Engineer: The target is the DUF2867 domain-containing protein from Actinomycetes: MSGLAGTFVPRPDFGSRHQTVIPAPVEAVWAAWQEMEQAGGEGWGPIVRALFTVRRQLGRLKSGRGEVPEEDLRDSFLLLAEDPPREMVRGIVGQWWTMGAADGRPDVTGPREFLAFDEPGYAKATFSMRFTADAATGGTRVVTETRVLCLDEAARRAMRRYWRLIEPFSSLVRRMMLSRLRKRAVA

The starting minibinder is: MTADEFIELIREAPDDDDDDDSDAGSDFLTFFRRVLEYARSEEDRRTVVKLFSELYPLLREEL

Backbone model:
Amino acid sequence: MSGLAGTFVPRPDFGSRHQTVIPAPVEAVWAAWQEMEQAGGEGWGPIVRALFTVRRQLGRLKSGRGEVPEEDLRDSFLLLAEDPPREMVRGIVGQWWTMGAADGRPDVTGPREFLAFDEPGYAKATFSMRFTADAATGGTRVVTETRVLCLDEAARRAMRRYWRLIEPFSSLVRRMMLSRLRKRAVA
Amino acid sequence: MTADEFIELIREAPDDDDDDDSDAGSDFLTFFRRVLEYARSEEDRRTVVKLFSELYPLLREEL
């Protein structure tokens, strides 16, 4: 069970999960995570920024030589819920598989609007972080999860093609983010 | 790392490791290969190789 994320997207069409054990108390790991989030686009480090540069080039290549609007998906995630120091969930609604070619995102400004959103052609995704004490090691188990619900079959097909393309990128971003969290929490 | 060194590394790496326990190196090479499929001109292929070859050693050092 994914805790709070299951409240917002209980039966995802796509998802991923990454985890690690950090040798630090839950409160220290939570504090380090908060610092990383407060730092915005810089908080996950230069390698993640470089990975997003590669993603922008991919968008350009897919669209031919047309201009692809620059957009950092990470900055578009809305805080849906949190239970400090144990859990946070952010969410986004959109058509991010277009990599900047589609119209804008729906105006979803809170968790109730996120839950209620059901327009065909779109998808809803959550990004969550969970922090639990690991009794065997005395550290903290950190689980990060992505859950995606597609709101019609056309969105699901588009997301399926996108997922096969971008999944290794997403995995790299999560691994690098967890590595940086570890370094900040044990410093 | 140079583009030539990176290309040689790619030729020796497995490309079918998709399980959940795959390492970051495997994910990186998989992503590289998928992006390269969209590079249809020599200029675009060269740009993709340059970006990935410069990023790879940094990613390995971090992990």

Analyst: Every structure and outcome here is computed rather than measured.

Engineer: Step one is p.Phe28Trp, in the binder's second helix, where Phe28 rests against target Leu172. Would it bind any differently?

Analyst: Yes, far more weakly by prediction. No reliable bound arrangement emerges, perhaps because the larger ring fits poorly there.

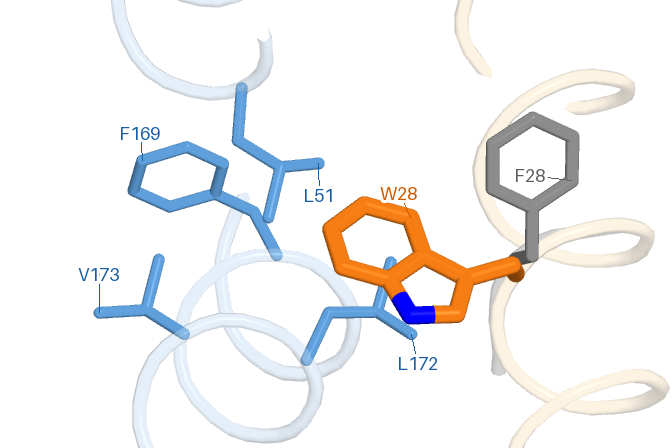
p.Phe28Trp overlaid on the parent's pose near target Leu172, with the old side chain gray, the new one orange and target residues blue. Throughout, dashed lines are the polar contacts of just the one model drawn; the text follows the consensus of the predictions, so the two can differ.

Engineer: Binder Tyr38 touches target Leu58, Leu61, Lys62 and Leu165, while the binder's own Leu58, in helix three, meets target Ile47. Is p.Tyr38Trp with p.Leu58Arg deleterious?

Analyst: Yes, predicted binding worsens, and the binder's placement becomes uncertain. Extra bulk or a charge beside a greasy surface could be responsible.

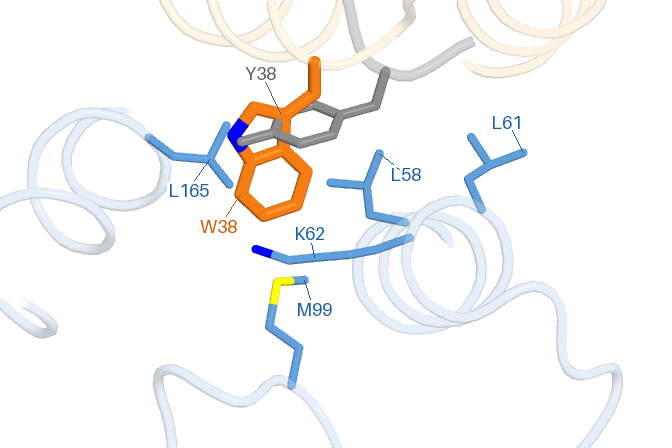
p.Tyr38Trp among target Leu58, Leu61, Lys62, Met99 and Leu165.

Engineer: Binder Ala24 grazes target Leu172 and Arg175, and loop residue Ser41 grazes target Arg65. Do p.Ala24Leu and p.Ser41Met improve things?

Analyst: It appears not; predicted binding falls sharply, with no dependable complex. Either larger side chain might crowd the interface edge.

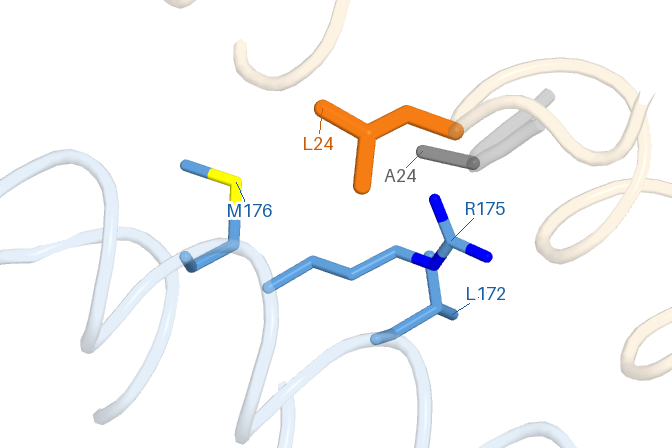
p.Ala24Leu near target Leu172, Arg175 and Met176.

Engineer: In helix two, binder Asp27 hydrogen-bonds to target Ser171, touches Leu172 and forms a salt bridge with Arg175. Would p.Asp27Glu change binding?

Analyst: Yes, it is predicted to strengthen it, and this becomes the parent. The partners are unchanged, so the longer side chain may simply reach them more comfortably.

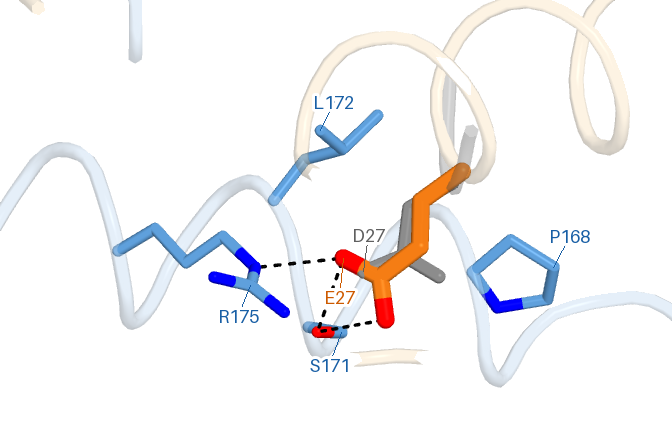
p.Asp27Glu beside target Ser171, Leu172 and Arg175.

Engineer: The binder's Ser22 makes a backbone hydrogen bond to target Arg175, and its Leu55 lies against target Ile47, Ala50 and Leu51. Are p.Ser22Glu and p.Leu55Glu harmful together?

Analyst: Yes, severely in the prediction, which finds no settled complex. Burying a charge against that nonpolar patch is plausibly costly, though neither substitution is isolated.

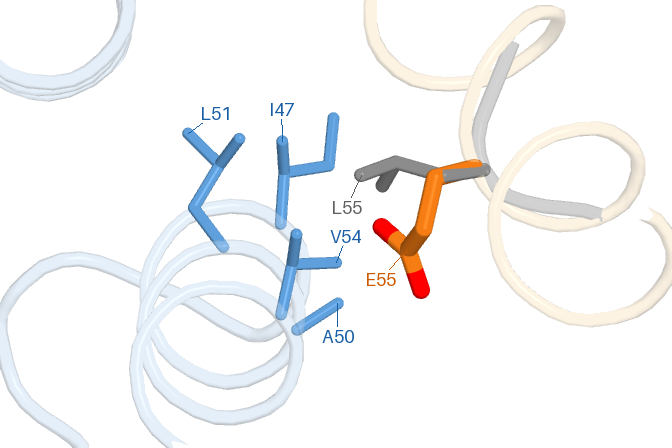
p.Leu55Glu overlaid on the parent's pose near target Ile47, Ala50, Leu51 and Val54.

Engineer: Binder Phe31, in helix two, contacts target Val54 and Phe169. Is the binder improved by p.Phe31Tyr?

Analyst: It appears not; modelled binding worsens. Tyrosine keeps those contacts and adds target Leu58 and Ile166, but its hydroxyl probably suits this oily pocket poorly.

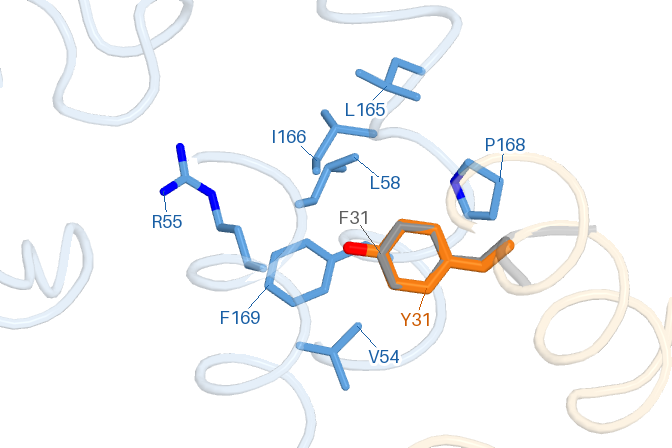
p.Phe31Tyr among target Val54, Leu58, Ile166 and Phe169.

Engineer: Binder Arg34 hydrogen-bonds to the backbone of target Arg164 and leans on Leu165 and Pro168. Would p.Arg34Gln make a difference?

Analyst: Yes, predicted binding is much weaker, and the docking becomes unreliable. Glutamine may fail to hold those contacts, though why is unclear.

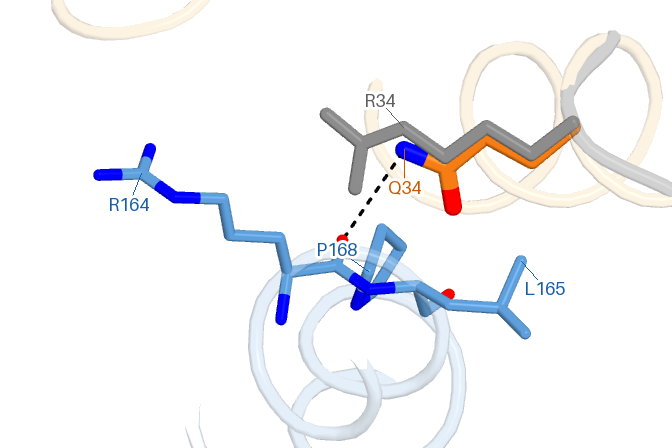
p.Arg34Gln near target Arg164, Leu165 and Pro168.

Engineer: Binder loop residue Asp21 brushes target Arg175, while Glu27 engages target Ser171, Leu172 and Arg175. Is p.Asp21Asn with p.Glu27Asp deleterious?

Analyst: Yes, by prediction. Asn21 has no lasting contact, while Asp27 keeps the same partners and adds target Pro168. That fits the earlier preference for glutamate, but losing Asp21's charge may contribute.

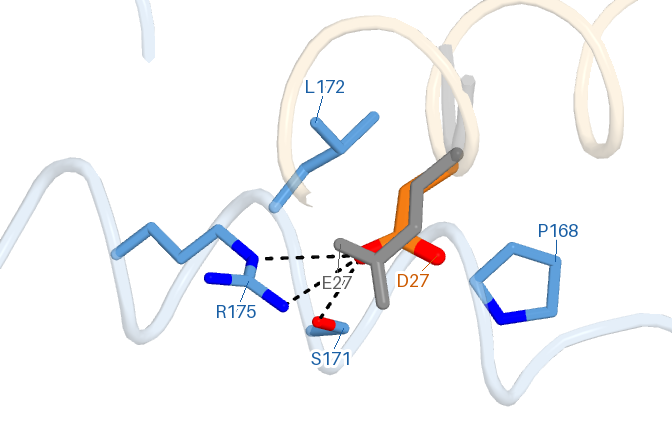
p.Glu27Asp beside target Pro168, Ser171, Leu172 and Arg175.

Engineer: Binder Val35, in helix two, touches target Leu58. Does p.Val35Ser help?

Analyst: It appears so; predicted binding improves, making this the parent. Serine still touches Leu58, and binder Phe31 gains target Leu165, Pro168 and Leu172. The smaller neighbor may let that ring settle in, although binder Ser22, Phe28 and Tyr38 lose contacts.

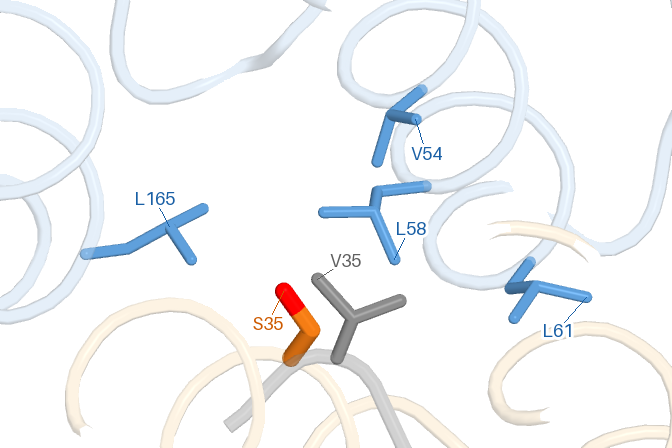
p.Val35Ser near target Val54, Leu58, Leu61 and Leu165.

Engineer: Binder Phe31 now sits among target Val54, Leu58, Leu165, Pro168, Phe169 and Leu172. Would p.Phe31His alter binding?

Analyst: Yes, it is predicted to be far weaker, with no trustworthy placement. As with tyrosine, a more polar ring seems unwelcome in this pocket.

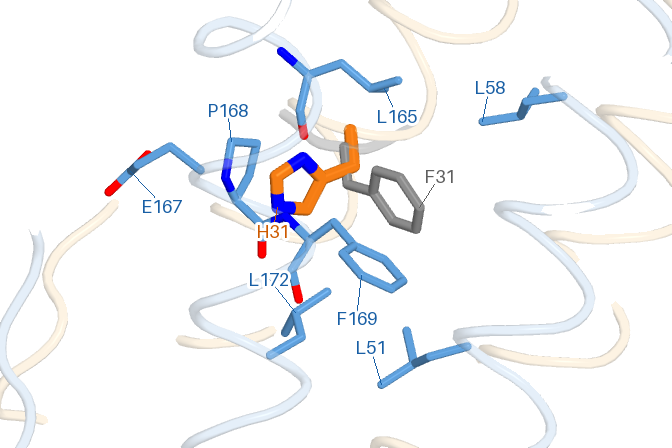
p.Phe31His overlaid on the parent's pose near target Leu58, Leu165, Phe169 and Leu172.

Engineer: Binder Arg34 bonds to target Arg164's backbone and lies against Arg164 and Leu165, bringing like charges close. Is p.Arg34His deleterious?

Analyst: No, it is predicted to be neutral, so the parent stays. Histidine keeps the backbone bond and also bonds to Arg164's side chain, perhaps offsetting the lost Leu165 contact. A permanent positive charge seems unnecessary.

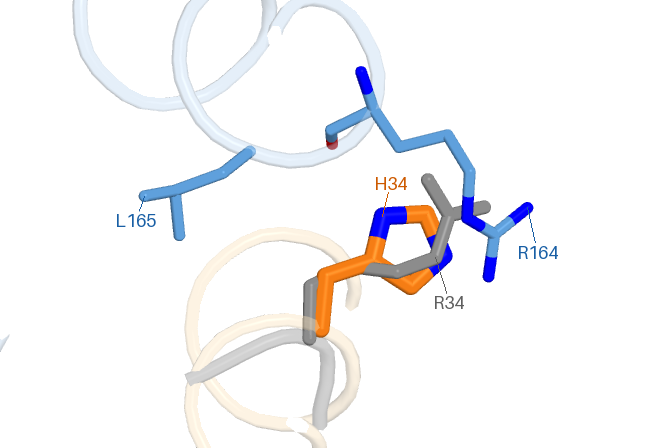
p.Arg34His beside target Arg164 and Leu165.

Engineer: In helix three, binder Asp44 touches target Leu61, and binder Leu58 now only skims target Ile47 and Ala50. Are p.Asp44Leu and p.Leu58Ile an improvement?

Analyst: It appears not; computed binding worsens. Leu44 keeps its partner and Ile58 nestles against target Pro46, Ile47 and Ala50. However, binder Glu27 loses its bond to target Ser171, and binder Phe31 loses target Leu172, suggesting an unfavorable shift.

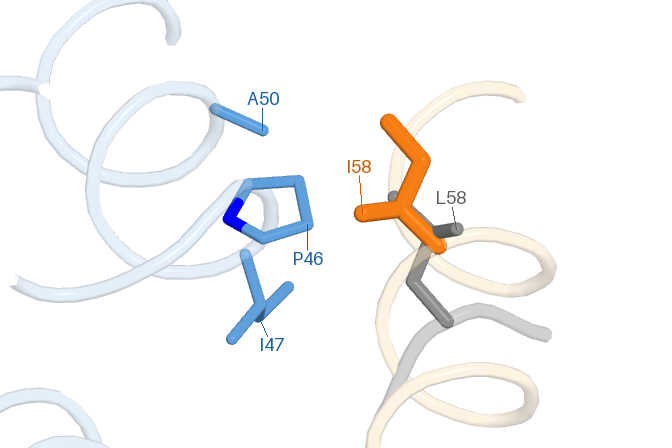
p.Leu58Ile near target Pro46, Ile47 and Ala50.

Engineer: Binder loop residue Arg40 hydrogen-bonds to target Leu61's backbone. Would p.Arg40Tyr bind differently?

Analyst: No, essentially the same by prediction, and it isn't kept. Tyrosine makes no persistent contact, while binder Ser22 regains its bond to target Arg175. Arg40's bond looks dispensable.

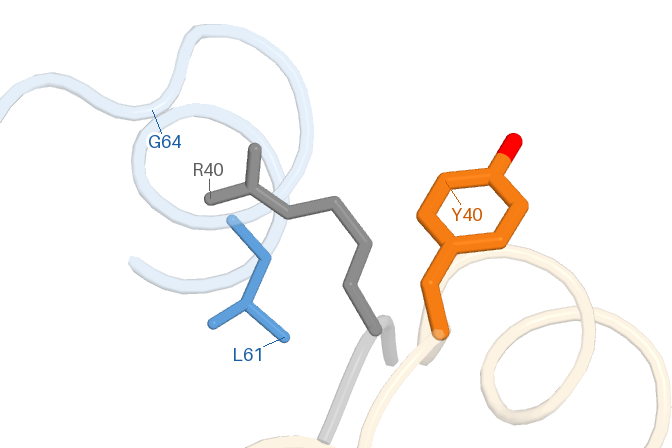
p.Arg40Tyr near target Leu61 and Gly64.

Engineer: In helix three, binder Phe52 touches target Val54, and binder Glu62 meets target Ile47 and Met176 and forms a salt bridge with Lys183. Do p.Phe52Tyr and p.Glu62Gln hurt?

Analyst: Yes, predicted binding drops steeply, leaving no credible complex. A hydroxyl against valine or the loss of the charge pair could each explain it.

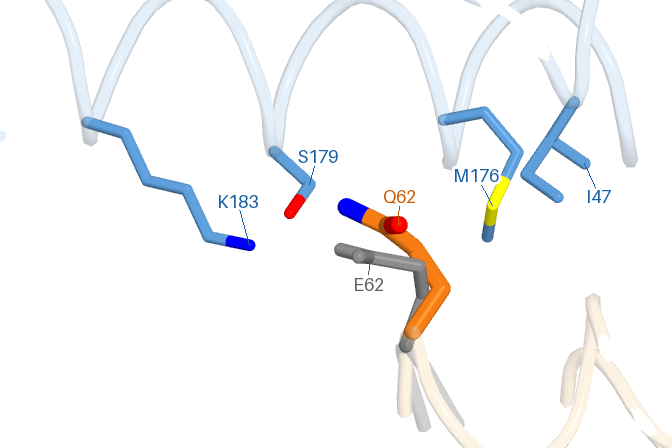
p.Glu62Gln near target Ile47, Met176, Ser179 and Lys183.

Engineer: Binder Tyr38 contacts target Lys62, Met99 and Leu165, and binder Leu55 contacts target Ala50 and Leu51. Is the binder improved by p.Tyr38Phe with p.Leu55Ala?

Analyst: It appears so; predicted binding strengthens, and both enter the parent. Phe38 adds target Leu58, Ala55 only grazes the target, and binder Phe28 regains target Leu172. Trimming may allow a closer fit, but the credit can't be divided.

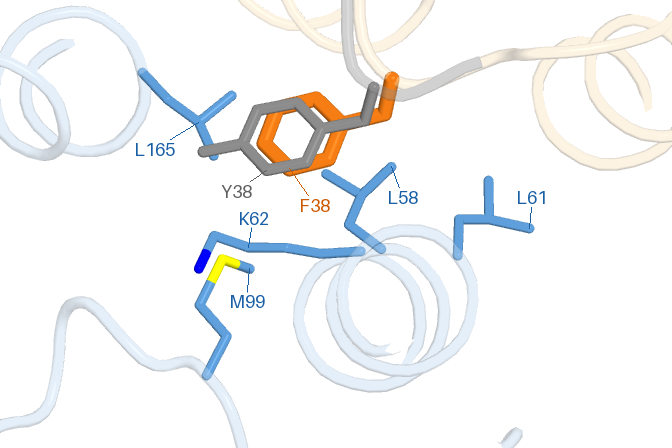
p.Tyr38Phe among target Leu58, Leu61, Lys62, Met99 and Leu165.

Engineer: With binder Phe28 against target Leu172, would p.Phe28Val change binding?

Analyst: Yes, it is expected to be far weaker, with no convincing bound position. Since tryptophan also fared badly, this position probably needs phenylalanine's size and shape.

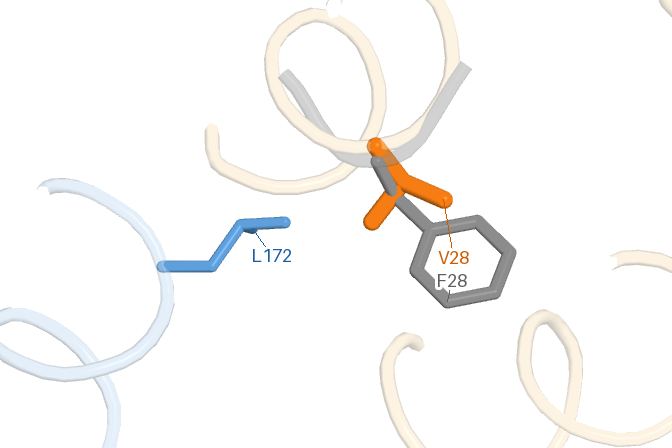
p.Phe28Val beside target Leu172.

Engineer: Binder Leu58 rests on target Pro46 and Ile47. Is p.Leu58Ala deleterious?

Analyst: Yes, predicted binding weakens. Alanine keeps only Ile47, and binder Phe31, Phe38 and Leu51 also lose contacts, so leucine may steady the wider interface.

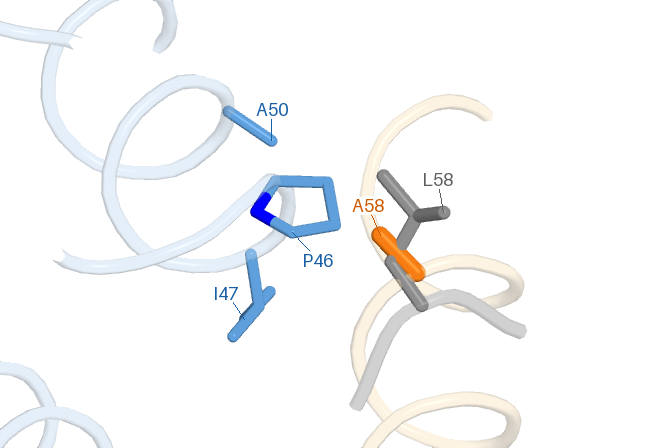
p.Leu58Ala near target Pro46, Ile47 and Ala50.

Engineer: Binder Ser35 touches target Leu58, and binder Leu59 touches target Ile47 and Met176. Do p.Ser35Val and p.Leu59Trp improve the parent?

Analyst: It appears not; modelled binding worsens. Trp59 keeps the same partners and Val35 adds target Val54, but binder Phe31 loses target Leu58 and Leu165. That fits valine hindering the ring, though tryptophan may share the blame.

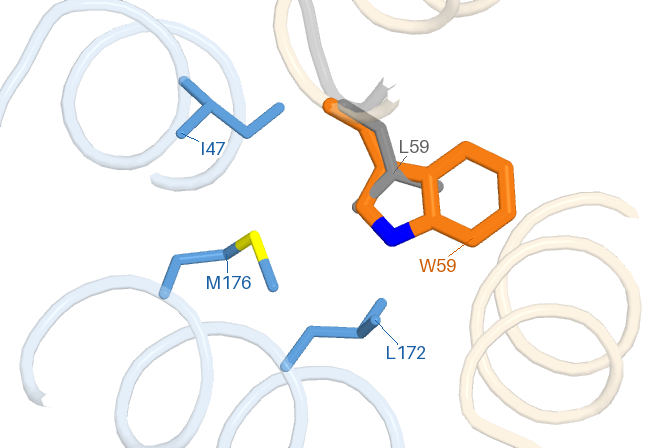
p.Leu59Trp near target Ile47, Leu172 and Met176.

Engineer: Which design is best overall?

Analyst: The one carrying p.Asp27Glu, p.Val35Ser, p.Tyr38Phe and p.Leu55Ala. It has a confidently modelled interface and is predicted to bind far better than the start: MTADEFIELIREAPDDDDDDDSDAGSEFLTFFRRSLEFARSEEDRRTVVKLFSEAYPLLREEL

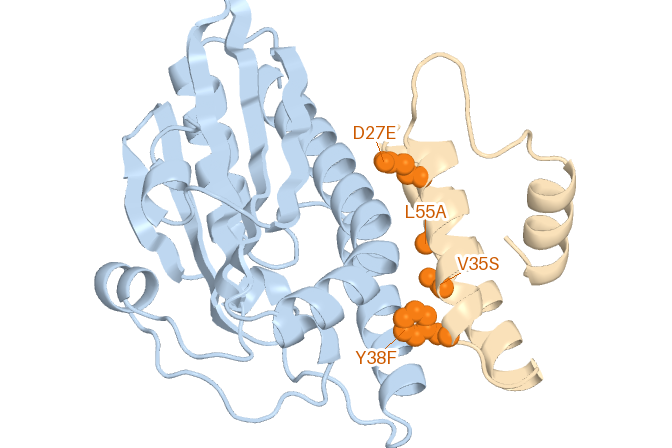
The final complex, with the target pale blue, the binder pale orange and the substituted side chains as orange spheres.

Engineer: What does this target want from a binder?

Analyst: The predictions favor a closely fitted nonpolar center. Binder Phe31 fills the pocket around target Val54, Leu165 and Phe169, Phe28 covers target Leu172, and binder Leu58 covers target Pro46 and Ile47. Small Ser35 is preferred to valine, and Phe38 and Ala55 are favored as a pair.

Around that center, they favor binder Glu27 facing target Ser171 and Arg175, and arginine or histidine at binder position 34 bonding to target Arg164's backbone. Binder Phe52 against target Val54 and Glu62 facing target Lys183 seem worth keeping, though they were only changed together.

They disfavor polar rings at binder position 31, resizing Phe28, glutamine at 34 and alanine at 58. Combinations that add bulk or put charges against nonpolar patches also fare poorly, and extra contacts alone don't guarantee stronger predicted binding.